The surface this nanobody covers on its target, a glutathione-specific gamma-glutamylcyclotransferase from Rhodospirillales, is made of two loops, the edge of a strand and a pair of helices. It mixes nonpolar side chains with glutamates and exposed backbone. All structures and binding outcomes here come from computation, with nothing measured.

Target sequence: MTADAIGDASDFWVFGYGSLMWDPCFTVAESSWGIVRGYHRALCILSVRNRGTWEQPGLALGLERGGSCRGRIFRIPPDAVATARAALWAREMPNEAYVPRLLSVRLDDGRRLPALVFVARPGHPQHVSHLPPSAAAIMVAEGRGQYGTALDYLRNVVAHLDGFGIADGPLHRILSLAEAIAGDAATG

Starting nanobody: QVQLAESGGGLVQPGGSLRLSCSASGGIDWFLFQGWYRQAPGKQRELVASIINVTRDVTNYADSVKGRFTISRDNVEKRVYLEMNNLKPEDTAVYYCNARVGFRDYWGQGTQVTVSS

Predicted starting complex, target first:
Amino acid sequence: MTADAIGDASDFWVFGYGSLMWDPCFTVAESSWGIVRGYHRALCILSVRNRGTWEQPGLALGLERGGSCRGRIFRIPPDAVATARAALWAREMPNEAYVPRLLSVRLDDGRRLPALVFVARPGHPQHVSHLPPSAAAIMVAEGRGQYGTALDYLRNVVAHLDGFGIADGPLHRILSLAEAIAGDAATG
Amino acid sequence: QVQLAESGGGLVQPGGSLRLSCSASGGIDWFLFQGWYRQAPGKQRELVASIINVTRDVTNYADSVKGRFTISRDNVEKRVYLEMNNLKPEDTAVYYCNARVGFRDYWGQGTQVTVSS
């Protein structure tokens, strides 16, 4: 028996900045709100399967370097960690467009904890930075994949962020532009 | 009215090379998606190579042409190219240029590529 066997069974935390915030794929022992510094939320991942195709790409959320990101942090019970890890990898890693990172999260209650975060992989073919809002809006308005449209995806993202009280002006701007594009196509 | 025009097709021996060019006229000079499709007799049209014109060009290729074909774009000349190397008889098809922005989808008339000894 090692002298290091003291302790805290509550050590696996996951930070969500997108759909994990309302649709975690794992058992949750505890949740809170927090901030990751050094990364911001953006529509920076080409969706070429779930919400688009290579011929008609959509967009999905990723985390890019710079700024900060408010999101939801989850503690996973020790006996569910293996299952949660498998589910997260199946959900987030098939195209390797994300990199799993352990990042410090400052929780609203004052704690600072390391958490697993899936950030955008720099240089990946699906990673696109600094899209002009007009280009992003076209991709959102047009993208359709196996889980539906990129427009419905962004509507759902913005609705949940608003419901959580998380401000994200750039996503709102892209949504407004994409709604206008989709509205024009429907009347034409 | 936007029109796309392909050039550079022809007859070539196996192992040879061709360069296809696509130009656009009619007042639109930026497209989100530009691509080359091909259609052999009796087969469905298939995507061969594409560029998504974002902050950097993002390219994609059909498995059958990876390493042999290269798509590129010239923003000054407003042209898209398909460089085809090490051509094989199975590359024989009519090649079509495609460009998209918004819900607008434009096609060229096609250019024949024939690879035969």

Numbering runs sequentially along each chain, without an antibody scheme. At the start, the binder's CDR2 lies along the target loop from His124 to Leu131, CDR3 meets the helices around target Glu142, and CDR1 and the framework help surround target Trp54 and Glu55. Each round edits the reference, meaning the best design so far.

Round 1 puts methionine in place of Gln34, a CDR1 residue with no lasting target contact. The sequence containing this edit is predicted to bind more loosely, and the starting design remains the reference. The variant has no reliable pose. Gln34 may support the binder's own loops, but the contacts offer no explanation.

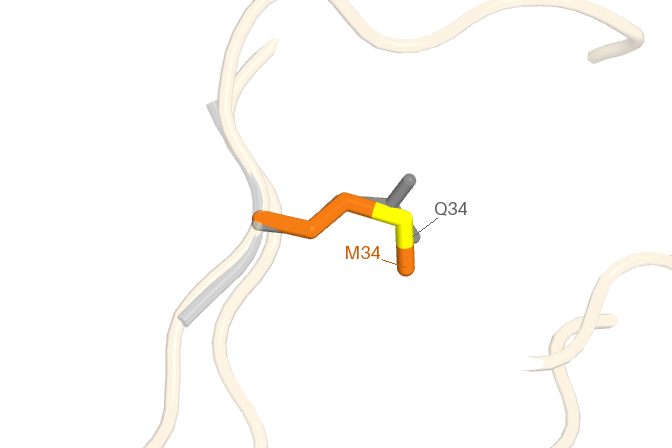
Methionine in place of Gln34, with no target residue near enough to draw; close-ups show old side chains in gray, new ones in orange and target residues in blue. These views use one predicted model apiece and draw its polar contacts as dashes; the text goes by what most predictions agree on, which may be fewer bonds.

Round 2 combines methionine in place of Gln34 with lysine in place of Arg100, a CDR3 residue that grazes target Glu55 and Gln56. Applied together, they yield a looser predicted binder, and neither is kept. Again the pose is uncertain. Since methionine is unfavorable alone, this says little about lysine.

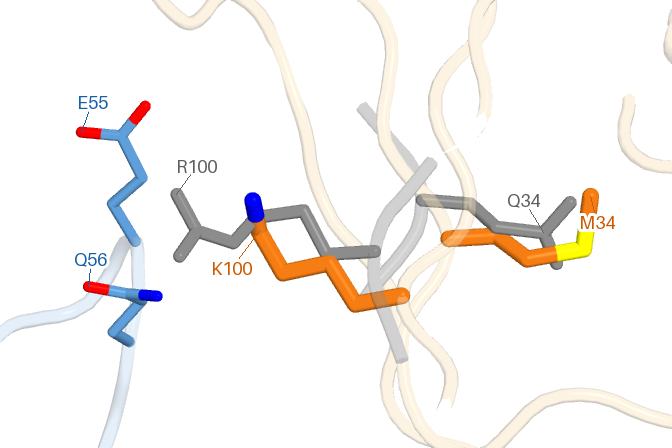
Lysine in place of Arg100 and methionine in place of Gln34, with target Glu55 and Gln56.

Round 3 has glycine in place of Thr55, lysine in place of Arg100 and serine in place of Asp105. In CDR2, Thr55 hydrogen-bonds to the backbone of target Ser129 and rests against His130. In CDR3, Arg100 brushes target Glu55 and Gln56, while Asp105 has no steady partner. The combination strengthens the predicted interaction and becomes the reference. Gly55 and Ser105 make no steady contact, and Lys100 only skims target Glu55. Removing a negative charge might suit a surface bearing glutamates, but no edit can be credited separately.

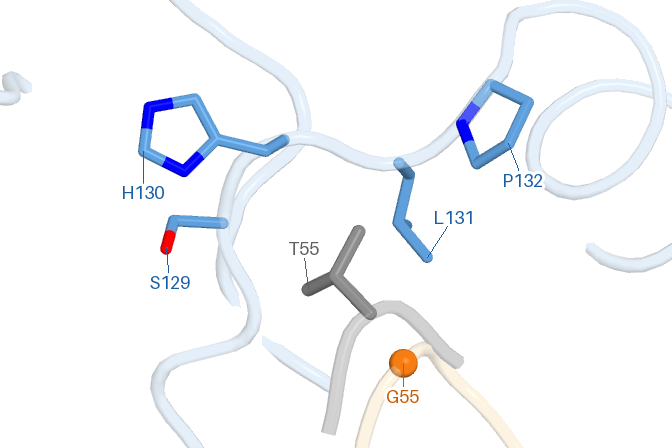
Glycine in place of Thr55, with target Ser129, His130, Leu131 and Pro132.

Round 4 puts glycine in place of Arg56. This CDR2 arginine hydrogen-bonds to the backbone of target His124, Pro125 and His127 and lies against Pro125. Following the edit, the complex shows improved predicted binding, so Gly56 is carried forward. It holds none of those contacts, which leaves the gain unexplained by the interface. Adjacent glycines may let CDR2 settle differently.

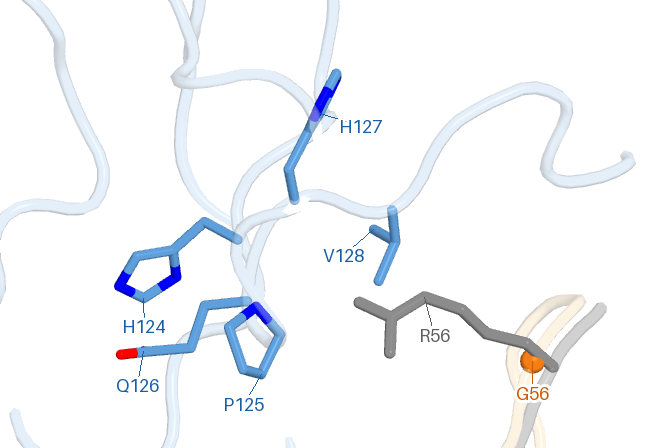
Glycine in place of Arg56, with the target loop from His124 to Val128.

Round 5 puts glycine in place of Phe103 in CDR3. The phenylalanine packs against target Ala141, Glu142 and Ala185, and its backbone hydrogen-bonds to Glu142. The edit appears highly detrimental to predicted binding and is dropped. No dependable pose emerges. The target's small alanines probably leave room for a ring between the helices, and glycine leaves that space empty.

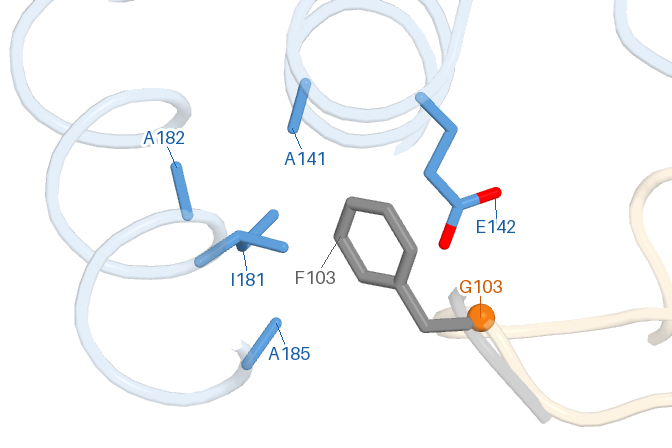
Glycine in place of Phe103, with target Ala141, Glu142, Ile181 and Ala185.

Round 6 tries serine in place of Gly102 and leucine in place of Phe103. Both original CDR3 residues bond through their backbones to target Glu142, and the ring also covers Ala141 and Ala185. With these edits, the binder is expected to bind more loosely, so the reference stands. Both hydrogen bonds survive, but Leu103 packs only against Glu142. Losing the alanine contacts is a plausible cause, though serine may contribute.

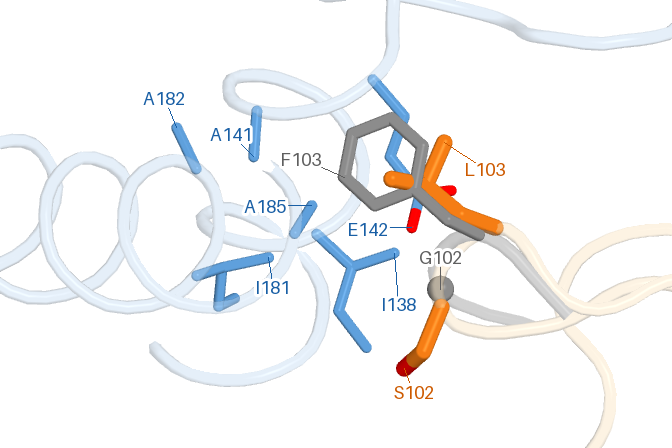
Leucine in place of Phe103 and serine in place of Gly102, with target Ile138, Ala141, Glu142 and Ala185.

Round 7 brings tyrosine in place of Leu32, tryptophan in place of Phe33 and aspartate in place of Val101. In CDR1, Leu32 sits against target Pro57 and Met139, and Phe33 against target Trp54 and Glu55. Val101 in CDR3 lightly touches target Ile138 and Glu142. The sequence containing all three is predicted to bind far more loosely and is set aside. Its placement is unreliable. Larger rings could crowd the interface and aspartate could repel Glu142, but these effects cannot be separated.

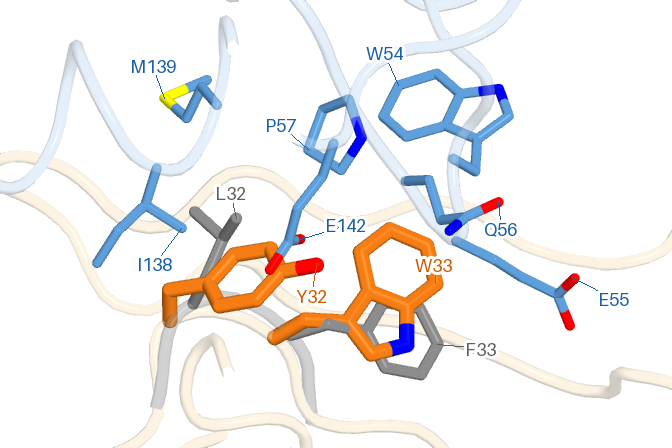
Tyrosine in place of Leu32 and tryptophan in place of Phe33, laid onto the reference pose, with target Trp54, Glu55, Pro57 and Met139.

Round 8 puts threonine in place of Gly55, which has no steady contact, and leucine in place of Gly102, whose backbone bonds to target Glu142. The pair yields a tighter predicted binder and becomes the reference. The restored Thr55 only grazes target Ser129 and His130. Leu102 keeps the backbone bond and adds packing against target Ile138. Burying that nonpolar helix surface is a likely benefit, although the two edits are not tested apart.

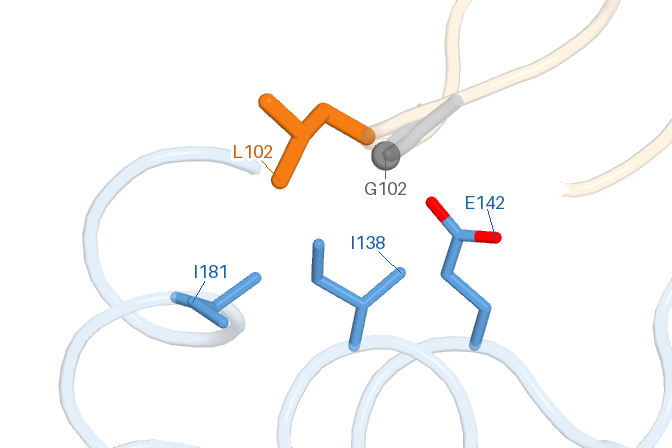
Leucine in place of Gly102, with target Ile138, Glu142 and Ile181.

Round 9 puts arginine in place of Gly56, currently without a steady partner. This reversal strengthens the modelled interaction and is kept. Arg56 regains its bonds to the backbone of target His124, Pro125 and His127 and its packing on Pro125. The neighboring Thr55 now bonds to the backbone of target Ser129 and packs against Leu131. Arginine suits exposed carbonyls, yet removing it is favorable in round 4. Its value seems to depend on context, perhaps on having Thr55 beside it.

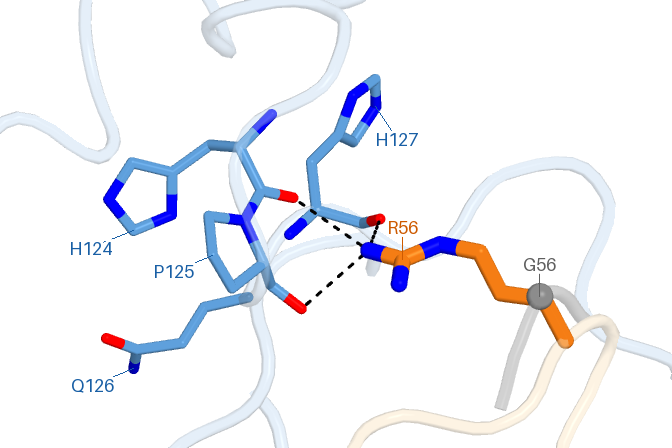
Arginine in place of Gly56, with target His124, Pro125, Gln126 and His127.

Round 10 tests isoleucine in place of Phe103, the ring against target Ala141, Glu142 and Ala185. Following this edit, the complex shows severely impaired predicted binding, and phenylalanine stays. Ile103 keeps only the backbone bond to Glu142, and the binder's Arg56 loses its packing on target Pro125. Being nonpolar is apparently not enough here, as a short, branched side chain lacks the ring's reach.

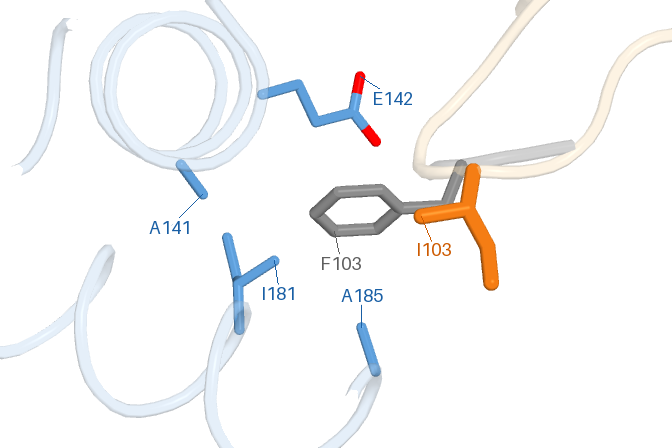
Isoleucine in place of Phe103, with target Ala141, Glu142, Ile181 and Ala185.

Round 11 puts histidine in place of Lys100, which now packs against target Glu55. The edit appears detrimental to computed binding and is not retained. His100 bonds to the backbone of target Glu55 and packs against both Glu55 and Gln56, while the binder's Arg56 loses its packing on target Pro125. The added contacts may not compensate for replacing a positive charge near a glutamate with a mostly neutral ring.

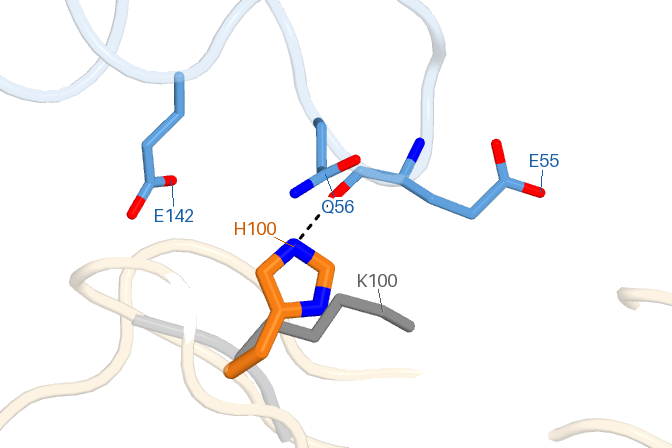
Histidine in place of Lys100, with target Glu55, Gln56 and Glu142.

Round 12 combines glycine in place of Arg56, arginine in place of Lys100 and aspartate in place of Ser105. Arg56 holds the target backbone at His124, Pro125 and His127, Lys100 lies against target Glu55, and Ser105 has no steady contact. This variant is expected to bind much more loosely, leaving the reference unchanged. Gly56 and Asp105 have no steady partners, while Arg100 still packs on Glu55. Elsewhere, framework Tyr37 loses its hydrogen bond to target Glu55, Thr55 loses target Leu131, and Phe103 loses target Ala141. The loosening seems widespread and cannot be assigned to one edit.

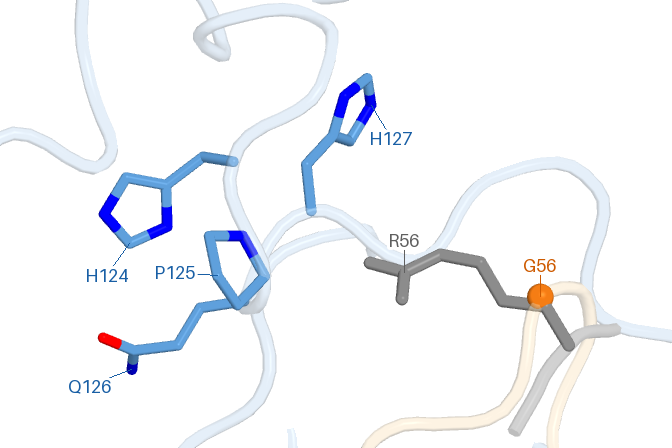
Glycine in place of Arg56, with the target loop from His124 to His127.

Round 13 puts leucine in place of Ile52, a CDR2 residue resting on target Trp54 and Pro57. The sequence containing it is predicted to bind more loosely, so isoleucine remains. Leu52 touches the same partners, but Arg56 no longer packs on target Pro125. The different branching may nudge CDR2, though the contacts explain little.

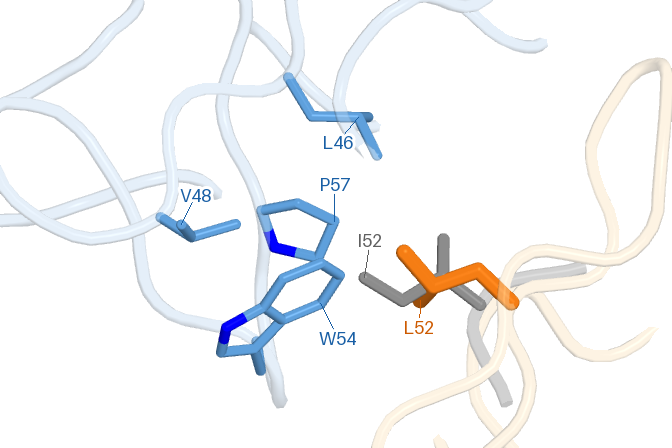
Leucine in place of Ile52, with target Leu46, Val48, Trp54 and Pro57.

Round 14 pairs lysine in place of Leu32 with tyrosine in place of Thr55. Leu32 lies against target Pro57 and Met139, while Thr55 bonds to the backbone of target Ser129 and packs on Leu131. The edits yield a much looser predicted binder and are discarded. There is no trustworthy pose. A charge on a nonpolar patch or a bulky ring beside the loop could be responsible.

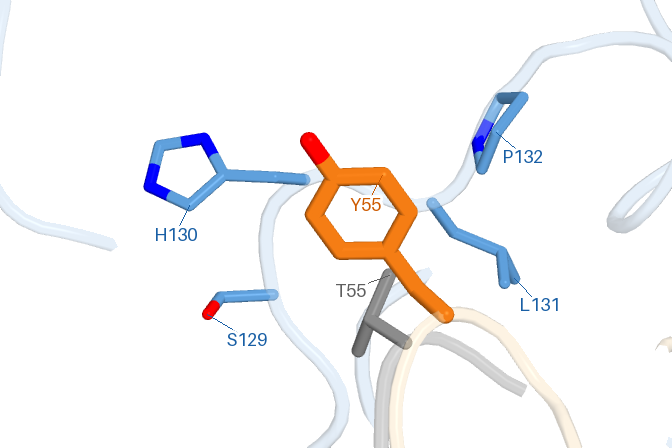
Tyrosine in place of Thr55, with target Ser129, His130, Leu131 and Pro132.

Round 15 has threonine in place of Lys100 and asparagine in place of both Leu102 and Phe103. The lysine meets target Glu55, the leucine covers target Ile138, and the ring covers target Ala141, Glu142 and Ala185. The latter two also bond to Glu142 through their backbones. The set greatly weakens the predicted interaction and is not carried forward. The pose is unresolved. Small polar side chains probably suit the nonpolar helix surface poorly, though the lost charge may also matter.

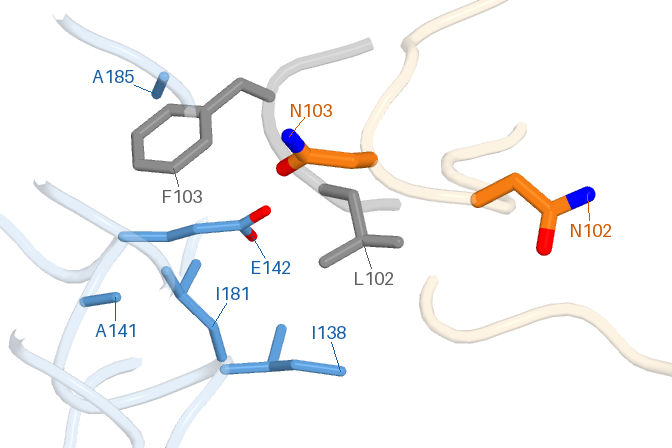
Asparagine in place of Phe103 and Leu102, laid onto the reference pose, with target Ile138, Ala141, Glu142 and Ala185.

Round 16 puts phenylalanine in place of Leu32, which touches target Pro57 and Met139, and lysine in place of Ser50, a CDR2 residue just brushing target Trp54. Following these edits, the complex shows sharply impaired predicted binding, and the reference holds. The variant cannot be placed with certainty. Either larger side chain might crowd the interface, and lysine could also bury a charge.

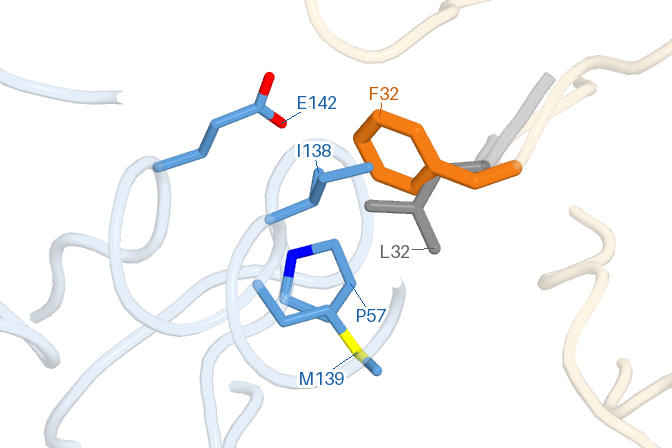
Phenylalanine in place of Leu32, laid onto the reference pose, with target Pro57, Ile138, Met139 and Glu142.

The best design overall is the reference from round 9. It differs from the start by lysine in place of Arg100, leucine in place of Gly102 and serine in place of Asp105. Its predicted binding is far better than the starting design's, and its interface is modelled with confidence.

Final nanobody: QVQLAESGGGLVQPGGSLRLSCSASGGIDWFLFQGWYRQAPGKQRELVASIINVTRDVTNYADSVKGRFTISRDNVEKRVYLEMNNLKPEDTAVYYCNAKVLFRSYWGQGTQVTVSS

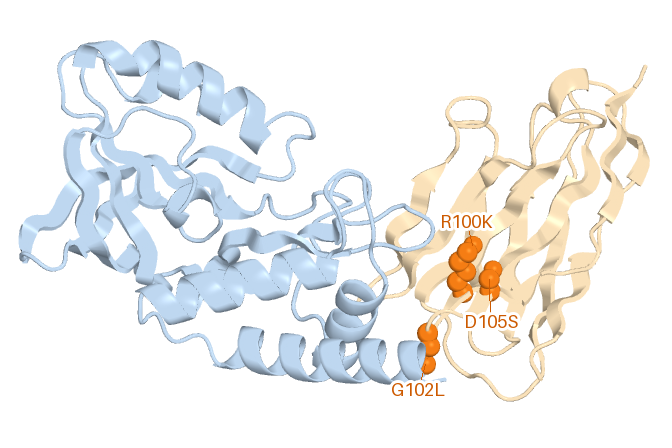
The whole final complex, with the target in pale blue, the binder in pale orange and side chains that differ from the start as orange spheres.

On the target's helices, the predictions favor an aromatic ring at binder position 103, covering Ala141 and Ala185, and a nonpolar side chain such as Leu102 against Ile138. The backbones of both binder residues bond to target Glu142. Along the target loop from His124 to Leu131, they favor Thr55 and Arg56 together as hydrogen-bond partners for the backbone.

Around target Trp54, Pro57 and Met139, the favored design keeps the nonpolar Leu32, Phe33 and Ile52, and it meets target Glu55 with Tyr37 and the positive Lys100. The predictions argue against smaller or nonaromatic residues at binder position 103, histidine at 100, leucine at 52 and methionine at 34. Bulky or charged replacements at 32, 33, 50, 55 and 101 also call for caution, although that evidence comes only from combined edits.